Side-chain requirements of a minibinder for a gammaproteobacterial nucleotidyltransferase

The target was a nucleotidyltransferase from Gammaproteobacteria, with the sequence: MNTKDIRWLQRLDNFSKALAQLDEAMELMRLRQLSRLEKQGVIQAFEDSYELAWNTLKDFLLWQGIEGIIGSRDTIREAFSKGLIEEGQGWMNMLADRNRTSHTYNEETAEAILTNISQQHHALLKALQKVLLARAAEQP

The starting design was a minibinder of 74 residues, with the sequence: SMYVDYVKREAKAAGNDLFRIIEILRFIWANRDKFSLEELREIVEIFKKNFAGAKVFTSPVEDIVRAKERKLAQ

Predicted starting complex, target first:
Amino acid sequence: MNTKDIRWLQRLDNFSKALAQLDEAMELMRLRQLSRLEKQGVIQAFEDSYELAWNTLKDFLLWQGIEGIIGSRDTIREAFSKGLIEEGQGWMNMLADRNRTSHTYNEETAEAILTNISQQHHALLKALQKVLLARAAEQP
Amino acid sequence: SMYVDYVKREAKAAGNDLFRIIEILRFIWANRDKFSLEELREIVEIFKKNFAGAKVFTSPVEDIVRAKERKLAQ
């Protein structure tokens, strides 16, 4: 079977592209202060990366024969139980911040979320990418 | 070796095409016992040169290096 025809690998490709945008955002934050518009862009890149991360996980679990997973919380729980992610509370904190971005939020909340992205969430997303890439390499 | 030569050729041709990179990684995994530690470390450096986001793509090869190092230490 051609790797580009496998759905969870197609999803991994999209996740990797989204995460590259977040990588650039994190580097920019390290180098200078961001404008208000740029901060919104970082949060958008985080949202995209998170959504693709858990959907890639869900597609991978389906590829492994695990059906009936509904939504990101279920996906995170199952991924944790299978050892695909090790920081379960960190992932639940990420889910909580993703939910906060689904609603209107003020500047103080935006700053708190940006801090969590840079200090915690980005590293968790990078760790997942490495795990999934290792699984892609180890498939026959 | 022919294994390292194949990896070098394919890495230069792959660009940033994730699916081609995965095929290279699968080849390395399937033939991991055919590479020396030094050859695997050379591959890591080649990946850094040829792929954007090289750190993530080097990780599966570095995992193989660490596994071989642990086996030699036993």

The site was largely helical and drew on both ends of the target chain, with Thr3, Lys4, Leu9, Gln10, Leu12 and Asp13 on one side and the stretch from Gln129 onward on the other. The second helix of the binder spanned the two, presenting Leu18, Phe19, Ile22, Glu23, Leu25, Arg26 and Trp29. Its fourth helix set Val56, Phe57, Ser59 and Pro60 against the patch formed by target Gln129, Lys130 and Leu133.

All structures and binding effects described here were predicted, and none were measured. Each mutant carried a single edit and was compared with its parent, the best design up to that point.

The first mutant changed phenylalanine 19 to glutamine in the second helix, where the aromatic ring had lain against target Thr3, Lys4, Leu9, Gln10 and Asp13. Predicted binding was far weaker than for the starting design, and the binder could not be placed reliably on the target. The ring probably covered Leu9 and the carbon-rich parts of its polar neighbours, a role poorly suited to a smaller, flexible amide.

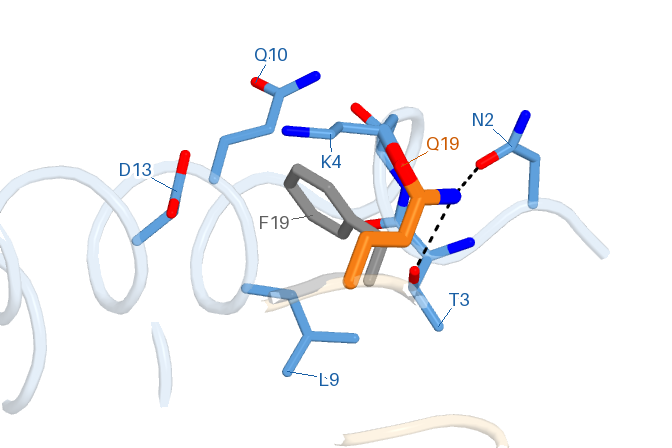
Phenylalanine 19 to glutamine, with the old side chain in gray, the new one in orange, and target Asn2, Thr3, Lys4, Leu9, Gln10 and Asp13 in blue. These views use one predicted model apiece and draw its polar contacts as dashes; the text follows the consensus of the predictions, so the two can differ.

Further along the same helix, phenylalanine 27 to tyrosine added a hydroxyl to a ring that had no persistent contact with the target. Predicted affinity was essentially unchanged, and the starting design remained the parent. Tyrosine also stayed clear of the target, so its hydroxyl gained no partner across the interface.

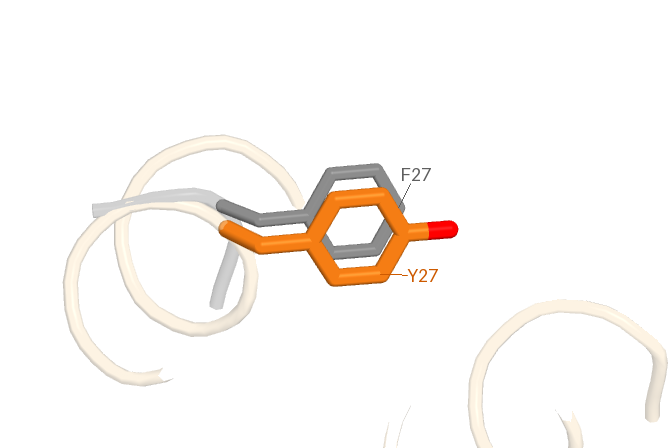
Phenylalanine 27 to tyrosine, with no target residue near enough to be drawn.

Phenylalanine 35 to leucine altered a loop residue of the binder that likewise lay outside the interface. This mutant was expected to be a stronger binder and became the parent. Leu35 did not engage the target, but binder Ser59 gained a hydrogen bond to target Lys130, while binder Arg66 came near the same lysine, a presumably unfavorable meeting of positive charges. The smaller loop residue may have let the helices settle differently, although any such effect was indirect.

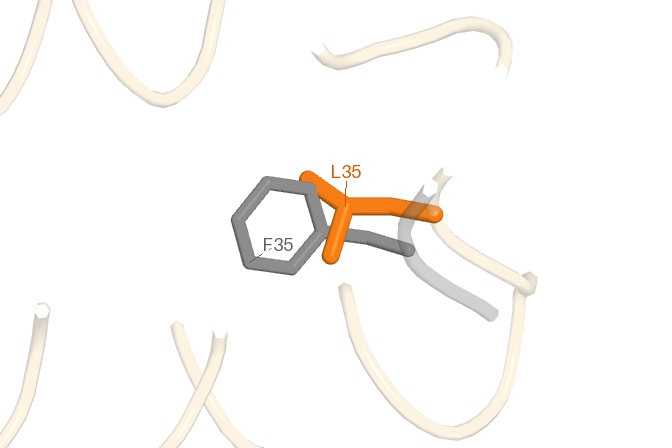
Phenylalanine 35 to leucine, with no target residue close enough to show.

With Leu35 in place, lysine 8 to arginine was tried in the first helix, where the lysine had made no lasting target contact. Predicted binding stayed about the same, and the edit was not retained. Arginine preserved the positive charge and was equally uninvolved in the interface.

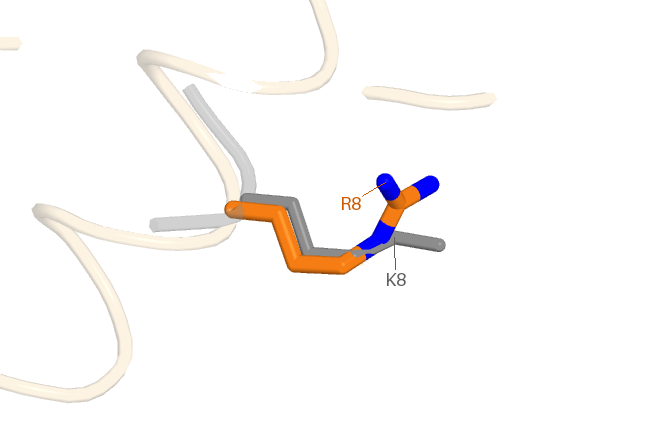
Lysine 8 to arginine, with no target residue within drawing range.

Glutamate 23 to threonine replaced a second-helix residue that had formed a hydrogen bond with target Thr3. The edit was expected to reduce affinity. The new threonine found no stable partner on the target, and binder Phe19 lost its contact with target Gln10. Threonine can form hydrogen bonds, but its hydroxyl sits close to the backbone and probably could not span the distance that glutamate had.

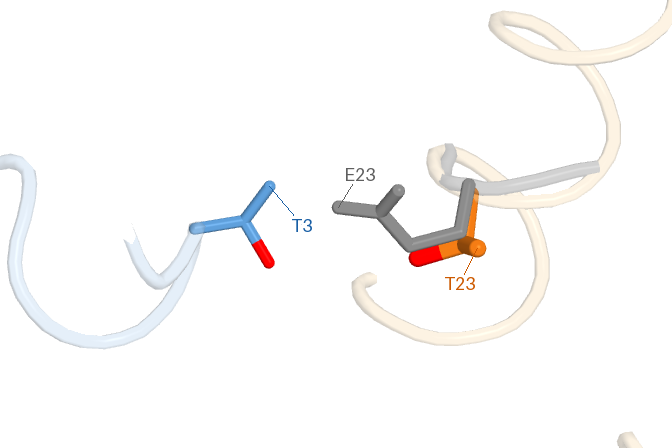
Glutamate 23 to threonine, shown with target Thr3.

In the middle of the same helical face, isoleucine 22 to glutamate changed a side chain that had rested against target Ala136. By the model, this mutant was far less likely to bind, and no dependable bound arrangement emerged. With target Leu9, Leu12 and Leu133 also nearby, the surroundings were largely nonpolar. A carboxylate there would probably have given up its water with little compensation.

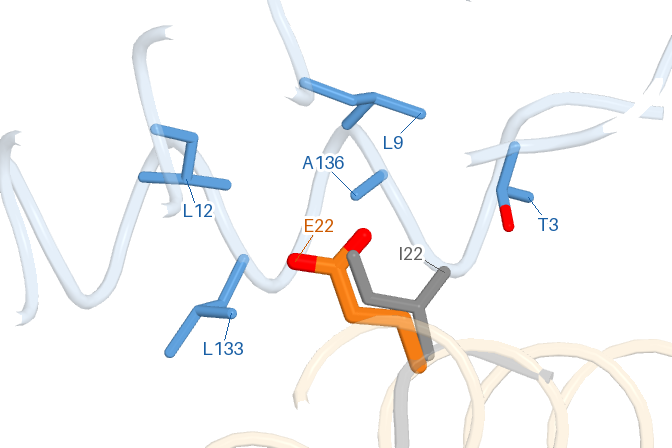
Isoleucine 22 to glutamate, overlaid on the parent's pose beside target Thr3, Leu9, Leu12, Leu133 and Ala136.

Phenylalanine 19 to isoleucine put a branched aliphatic group in place of the ring that had covered target Thr3, Lys4, Leu9, Gln10 and Asp13. Predicted affinity was lower. Ile19 reached only Thr3 and Lys4. Elsewhere, binder Glu23 packed against Thr3, and binder Arg26 leaned on target Gln139 and shifted its hydrogen bond from the backbone of target Ala136 to that of Pro140. Taken with the glutamine mutant, this suggested that nonpolar character helped at position 19 but that full coverage needed the breadth of the ring.

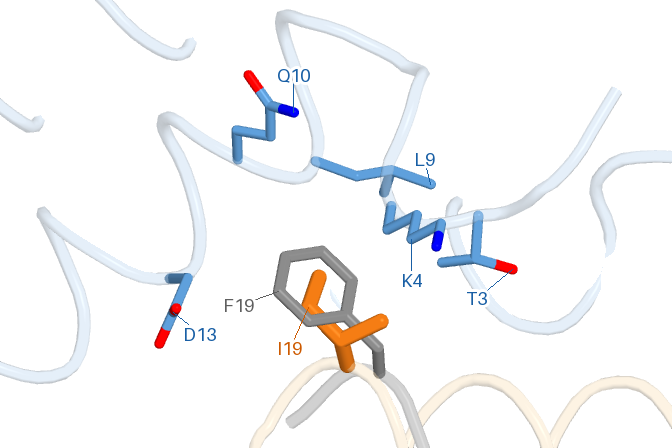
Phenylalanine 19 to isoleucine, shown with target Thr3, Lys4, Leu9, Gln10 and Asp13.

Leucine 25 to phenylalanine enlarged a second-helix residue that touched target Ala137 in the parent. The mutant was expected to be a far weaker binder, and its position on the target was uncertain. An alanine allows a neighbouring helix to approach closely, and the gap may have been too narrow for a rigid aromatic ring.

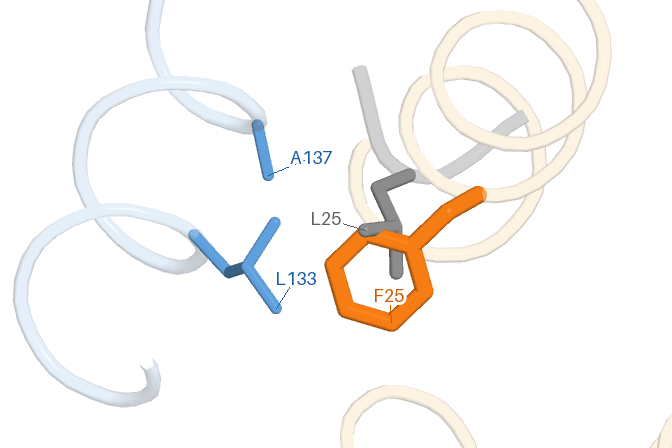
Leucine 25 to phenylalanine, shown with target Leu133 and Ala137.

Glutamate 23 to lysine reversed the charge of the residue hydrogen-bonded to target Thr3. Predicted binding was weaker, and Lys23 made no sustained contact with the target. Lysine has ample length but cannot accept a hydrogen bond from a hydroxyl. The threonine and lysine mutants together therefore pointed to a need for both reach and an acceptor group.

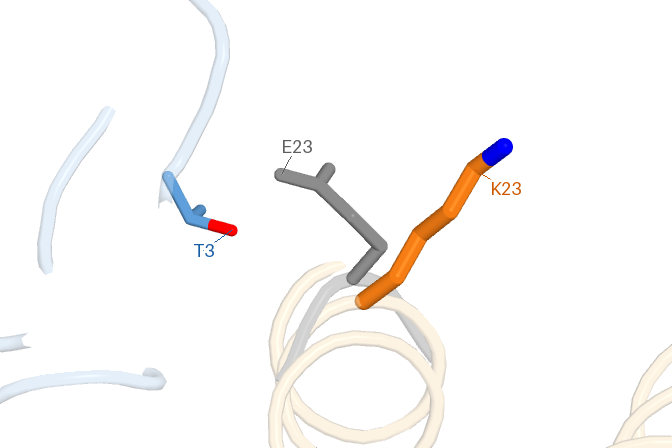
Glutamate 23 to lysine, shown with target Thr3.

Isoleucine 22 to phenylalanine kept the residue facing target Ala136 nonpolar while changing its size and shape. The edit was expected to reduce affinity greatly, and the model gave no trustworthy placement of the binder. Hydrophobicity alone was apparently insufficient here, most likely because the ring did not fit where the two segments of the target met.

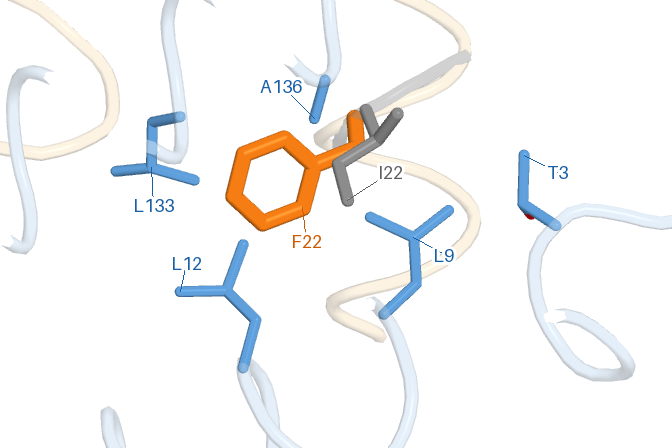
Isoleucine 22 to phenylalanine, superimposed on the parent's pose with target Thr3, Leu9, Leu12, Leu133 and Ala136.

On the fourth helix, serine 59 to asparagine replaced a residue that both touched target Lys130 and formed a hydrogen bond with it. The model rated this mutant less likely to bind. Asn59 still lay against the lysine but lacked the hydrogen bond. Binder Val56 also lost contact with Lys130, although binder Leu25 regained its contact with target Leu133. The small hydroxyl seemed to suit the spacing around the lysine better than the longer amide did.

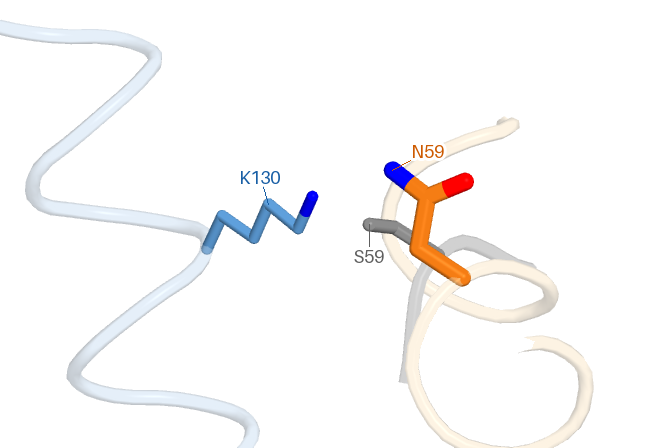
Serine 59 to asparagine, shown with target Lys130.

Tryptophan 29 to phenylalanine changed the ring that lay over target Ala137 and Glu138, toward the end of the second helix. Predicted affinity was lower than the parent's. Phe29 touched the same residues, while the distant contact between binder Phe19 and target Gln10 disappeared. The local contacts did not explain the result, though the larger indole may have covered this edge of the site more fully.

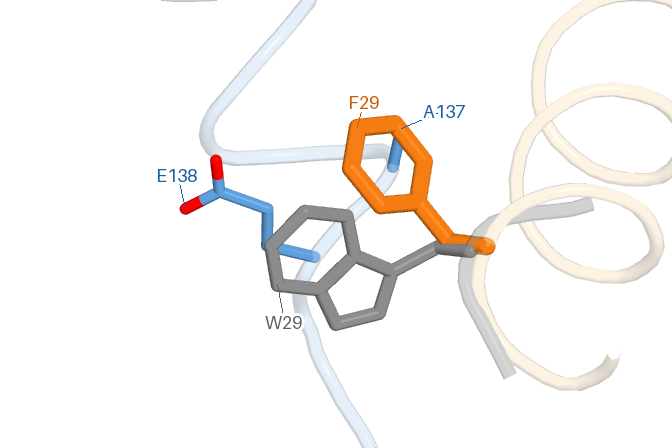
Tryptophan 29 to phenylalanine, shown with target Ala137 and Glu138.

Phenylalanine 27 to tyrosine was then made in the parent carrying Leu35, where Phe27 still had no regular contact with the target. In this background the edit was expected to enhance affinity, and the design with both Tyr27 and Leu35 became the parent. Tyr27 remained outside the interface, so the contacts offered no explanation. Its neutral effect in the starting design could mean that it depended on Leu35, but variation between predictions could not be excluded.

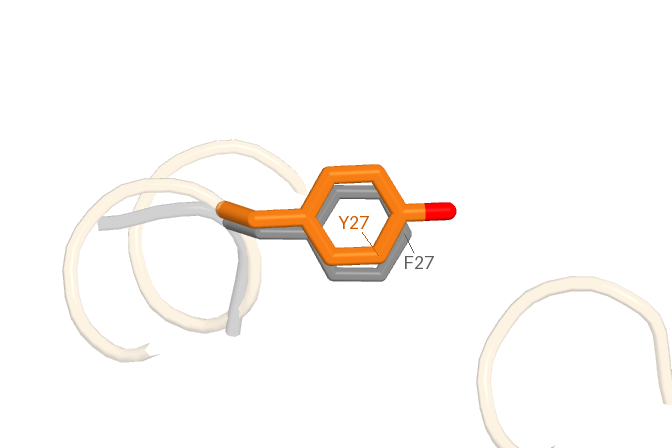
Phenylalanine 27 to tyrosine, with no target residue lying close enough to appear.

Isoleucine 22 to glutamate was repeated in the new parent, whose isoleucine still met target Ala136. Predicted binding was again far weaker, with no well-defined complex. The apparent cost of placing a charge in this nonpolar region thus held in both backgrounds.

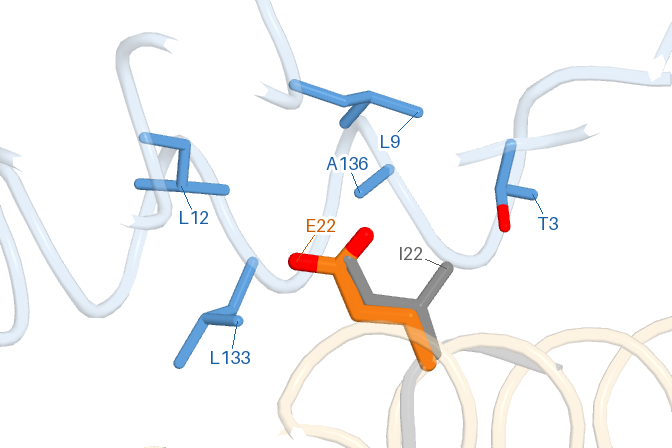
Isoleucine 22 to glutamate, laid onto the parent's pose among target Thr3, Leu9, Leu12, Leu133 and Ala136.

Isoleucine 22 to valine shortened the same side chain opposite target Ala136 by one carbon. Predicted affinity was comparable to that of the parent, which kept its isoleucine. Val22 preserved the contact with Ala136. Set beside glutamate and phenylalanine, it suggested that the position called for a compact, branched, nonpolar residue and could tolerate a small loss of volume.

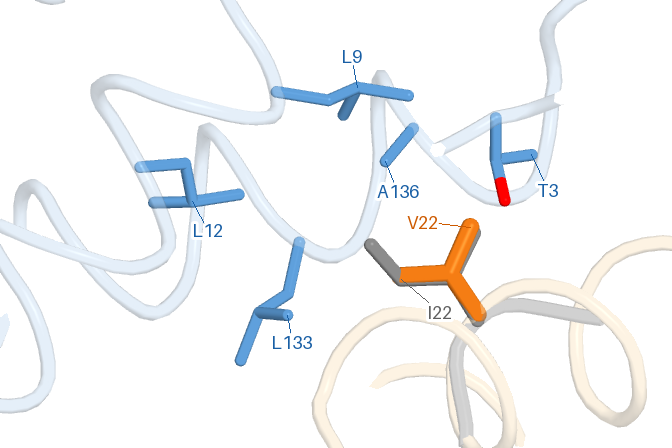
Isoleucine 22 to valine, shown with target Thr3, Leu9, Leu12, Leu133 and Ala136.

Leucine 25 to methionine exchanged the branched side chain against target Ala137 for an unbranched one. This mutant was expected to be a weaker binder. Met25 reached target Leu133 as well as Ala137, but binder Phe19 no longer touched target Gln10. Both methionine and phenylalanine extend further than leucine and may have disturbed the seating of the helix, with the flexible methionine easier to accommodate. An added local contact did not guarantee a better interface overall.

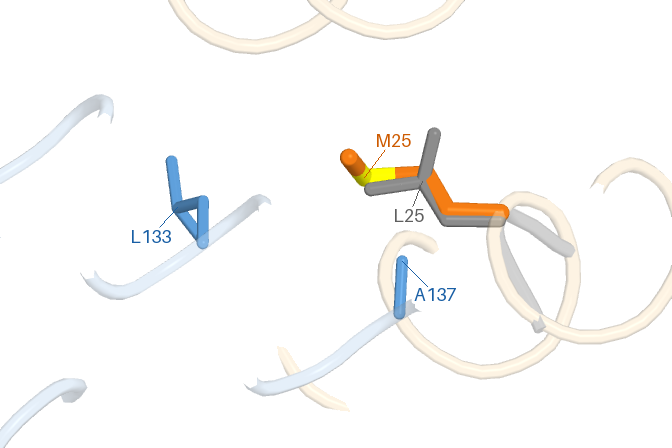
Leucine 25 to methionine, shown with target Leu133 and Ala137.

Arginine 26 to glutamate altered a second-helix residue that had lain against target Thr3 and Ala137 and formed a hydrogen bond with the backbone of Ala136. Predicted affinity was far lower, and the binder had no reliable position on the target. Backbone carbonyls near the C-terminal end of a helix favor positively charged hydrogen-bond donors. Glutamate is shorter, negatively charged and unable to donate such a bond, which probably accounted for the loss.

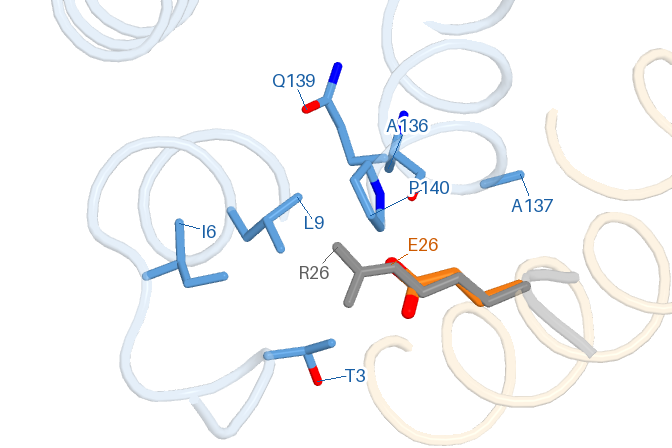
Arginine 26 to glutamate, overlaid on the parent's pose with target Thr3, Ile6, Leu9, Ala136, Ala137, Gln139 and Pro140.

Tryptophan 29 to phenylalanine was also tried in the parent carrying Tyr27, where the indole still contacted target Ala137 and Glu138. Once more the edit was expected to reduce affinity. Phe29 kept those partners, binder Arg26 lost contact with target Thr3, and binder Asp63 gained a salt bridge with target Lys130. Because the secondary changes differed between the two backgrounds, the smaller ring surface was the more plausible common cause.

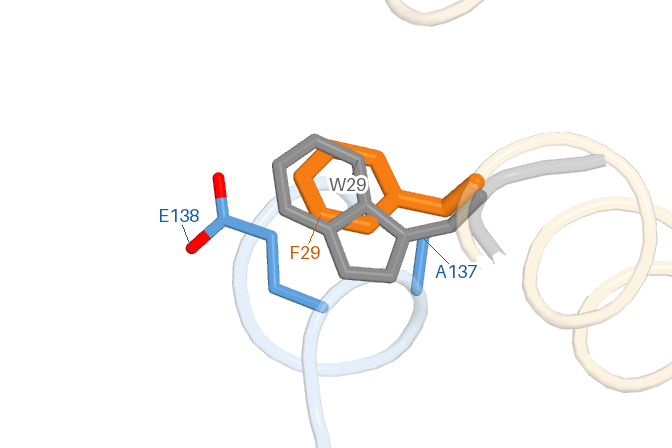
Tryptophan 29 to phenylalanine, beside target Ala137 and Glu138.

Proline 60 to leucine changed a fourth-helix residue that only grazed target Leu133 and Ala134. Predicted binding was stronger, and the edit was retained. Leu60 packed against target Lys130, Leu133 and Ala134. In addition, binder Asp63 formed a salt bridge with Lys130, binder Ile22 reached target Thr3, and binder Arg26 exchanged its packing against Thr3 for a hydrogen bond. Contacts were lost between binder Leu25 and target Ala137 and between binder Val56 and target Gln129. Leucine probably filled nonpolar space that proline had left open, and it may also have steadied the helix by supplying the backbone amide hydrogen that proline lacks.

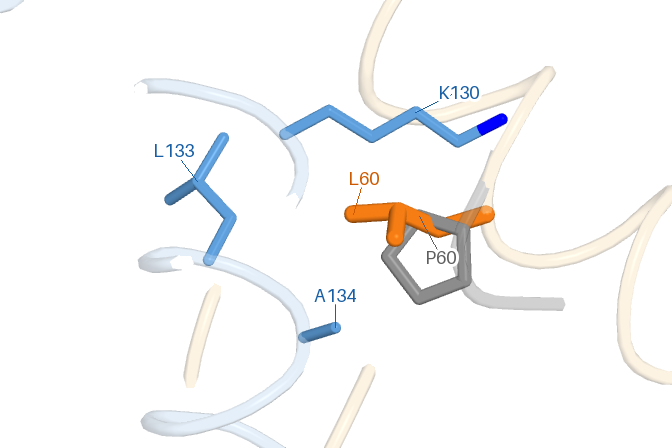
Proline 60 to leucine, shown with target Lys130, Leu133 and Ala134.

The best design of the series combined phenylalanine 35 to leucine, phenylalanine 27 to tyrosine and proline 60 to leucine. It was expected to be a far stronger binder than the starting design, and its interface was predicted with confidence.

Its sequence was: SMYVDYVKREAKAAGNDLFRIIEILRYIWANRDKLSLEELREIVEIFKKNFAGAKVFTSLVEDIVRAKERKLAQ

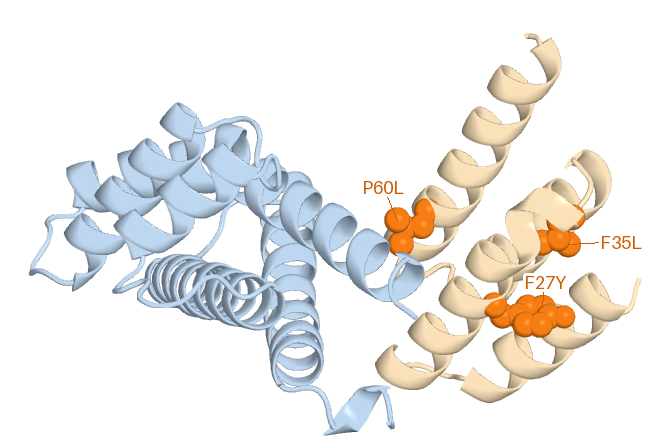
The whole final complex, with the target in pale blue, the binder in pale orange and the side chains that differ from the starting design as orange spheres.

Overall, the predictions favored a binder whose second helix bridged the two ends of the target with closely fitted side chains. They preferred a broad aromatic ring at position 19 over target Leu9 and its neighbours, isoleucine or valine at 22 against Ala136, and tryptophan at 29 beside Glu138. Leucine was preferred at 25, although it had no steady target contact in the best design. The polar anchors were a long acceptor, glutamate, at 23 for target Thr3, and a positively charged donor, arginine, at 26 for Thr3 and the backbone of Ala136 and Gln139.

On the fourth helix, the predictions favored serine at 59 for target Lys130 and leucine at 60 over Leu133 and Ala134. Binder Leu18, Val56, Phe57 and Asp63 also contributed contacts but were never varied. Away from the interface, Leu35 and, in its presence, Tyr27 were favored for reasons that remained unclear. By the model, the changes most to be avoided were a polar residue such as glutamine at 19, a negative charge at 22 or 26, and an aromatic ring at 22 or 25. Smaller but clear predicted penalties came with less side-chain surface at 19 or 29, methionine at 25, and loss of the hydrogen bonds made by 23 and 59.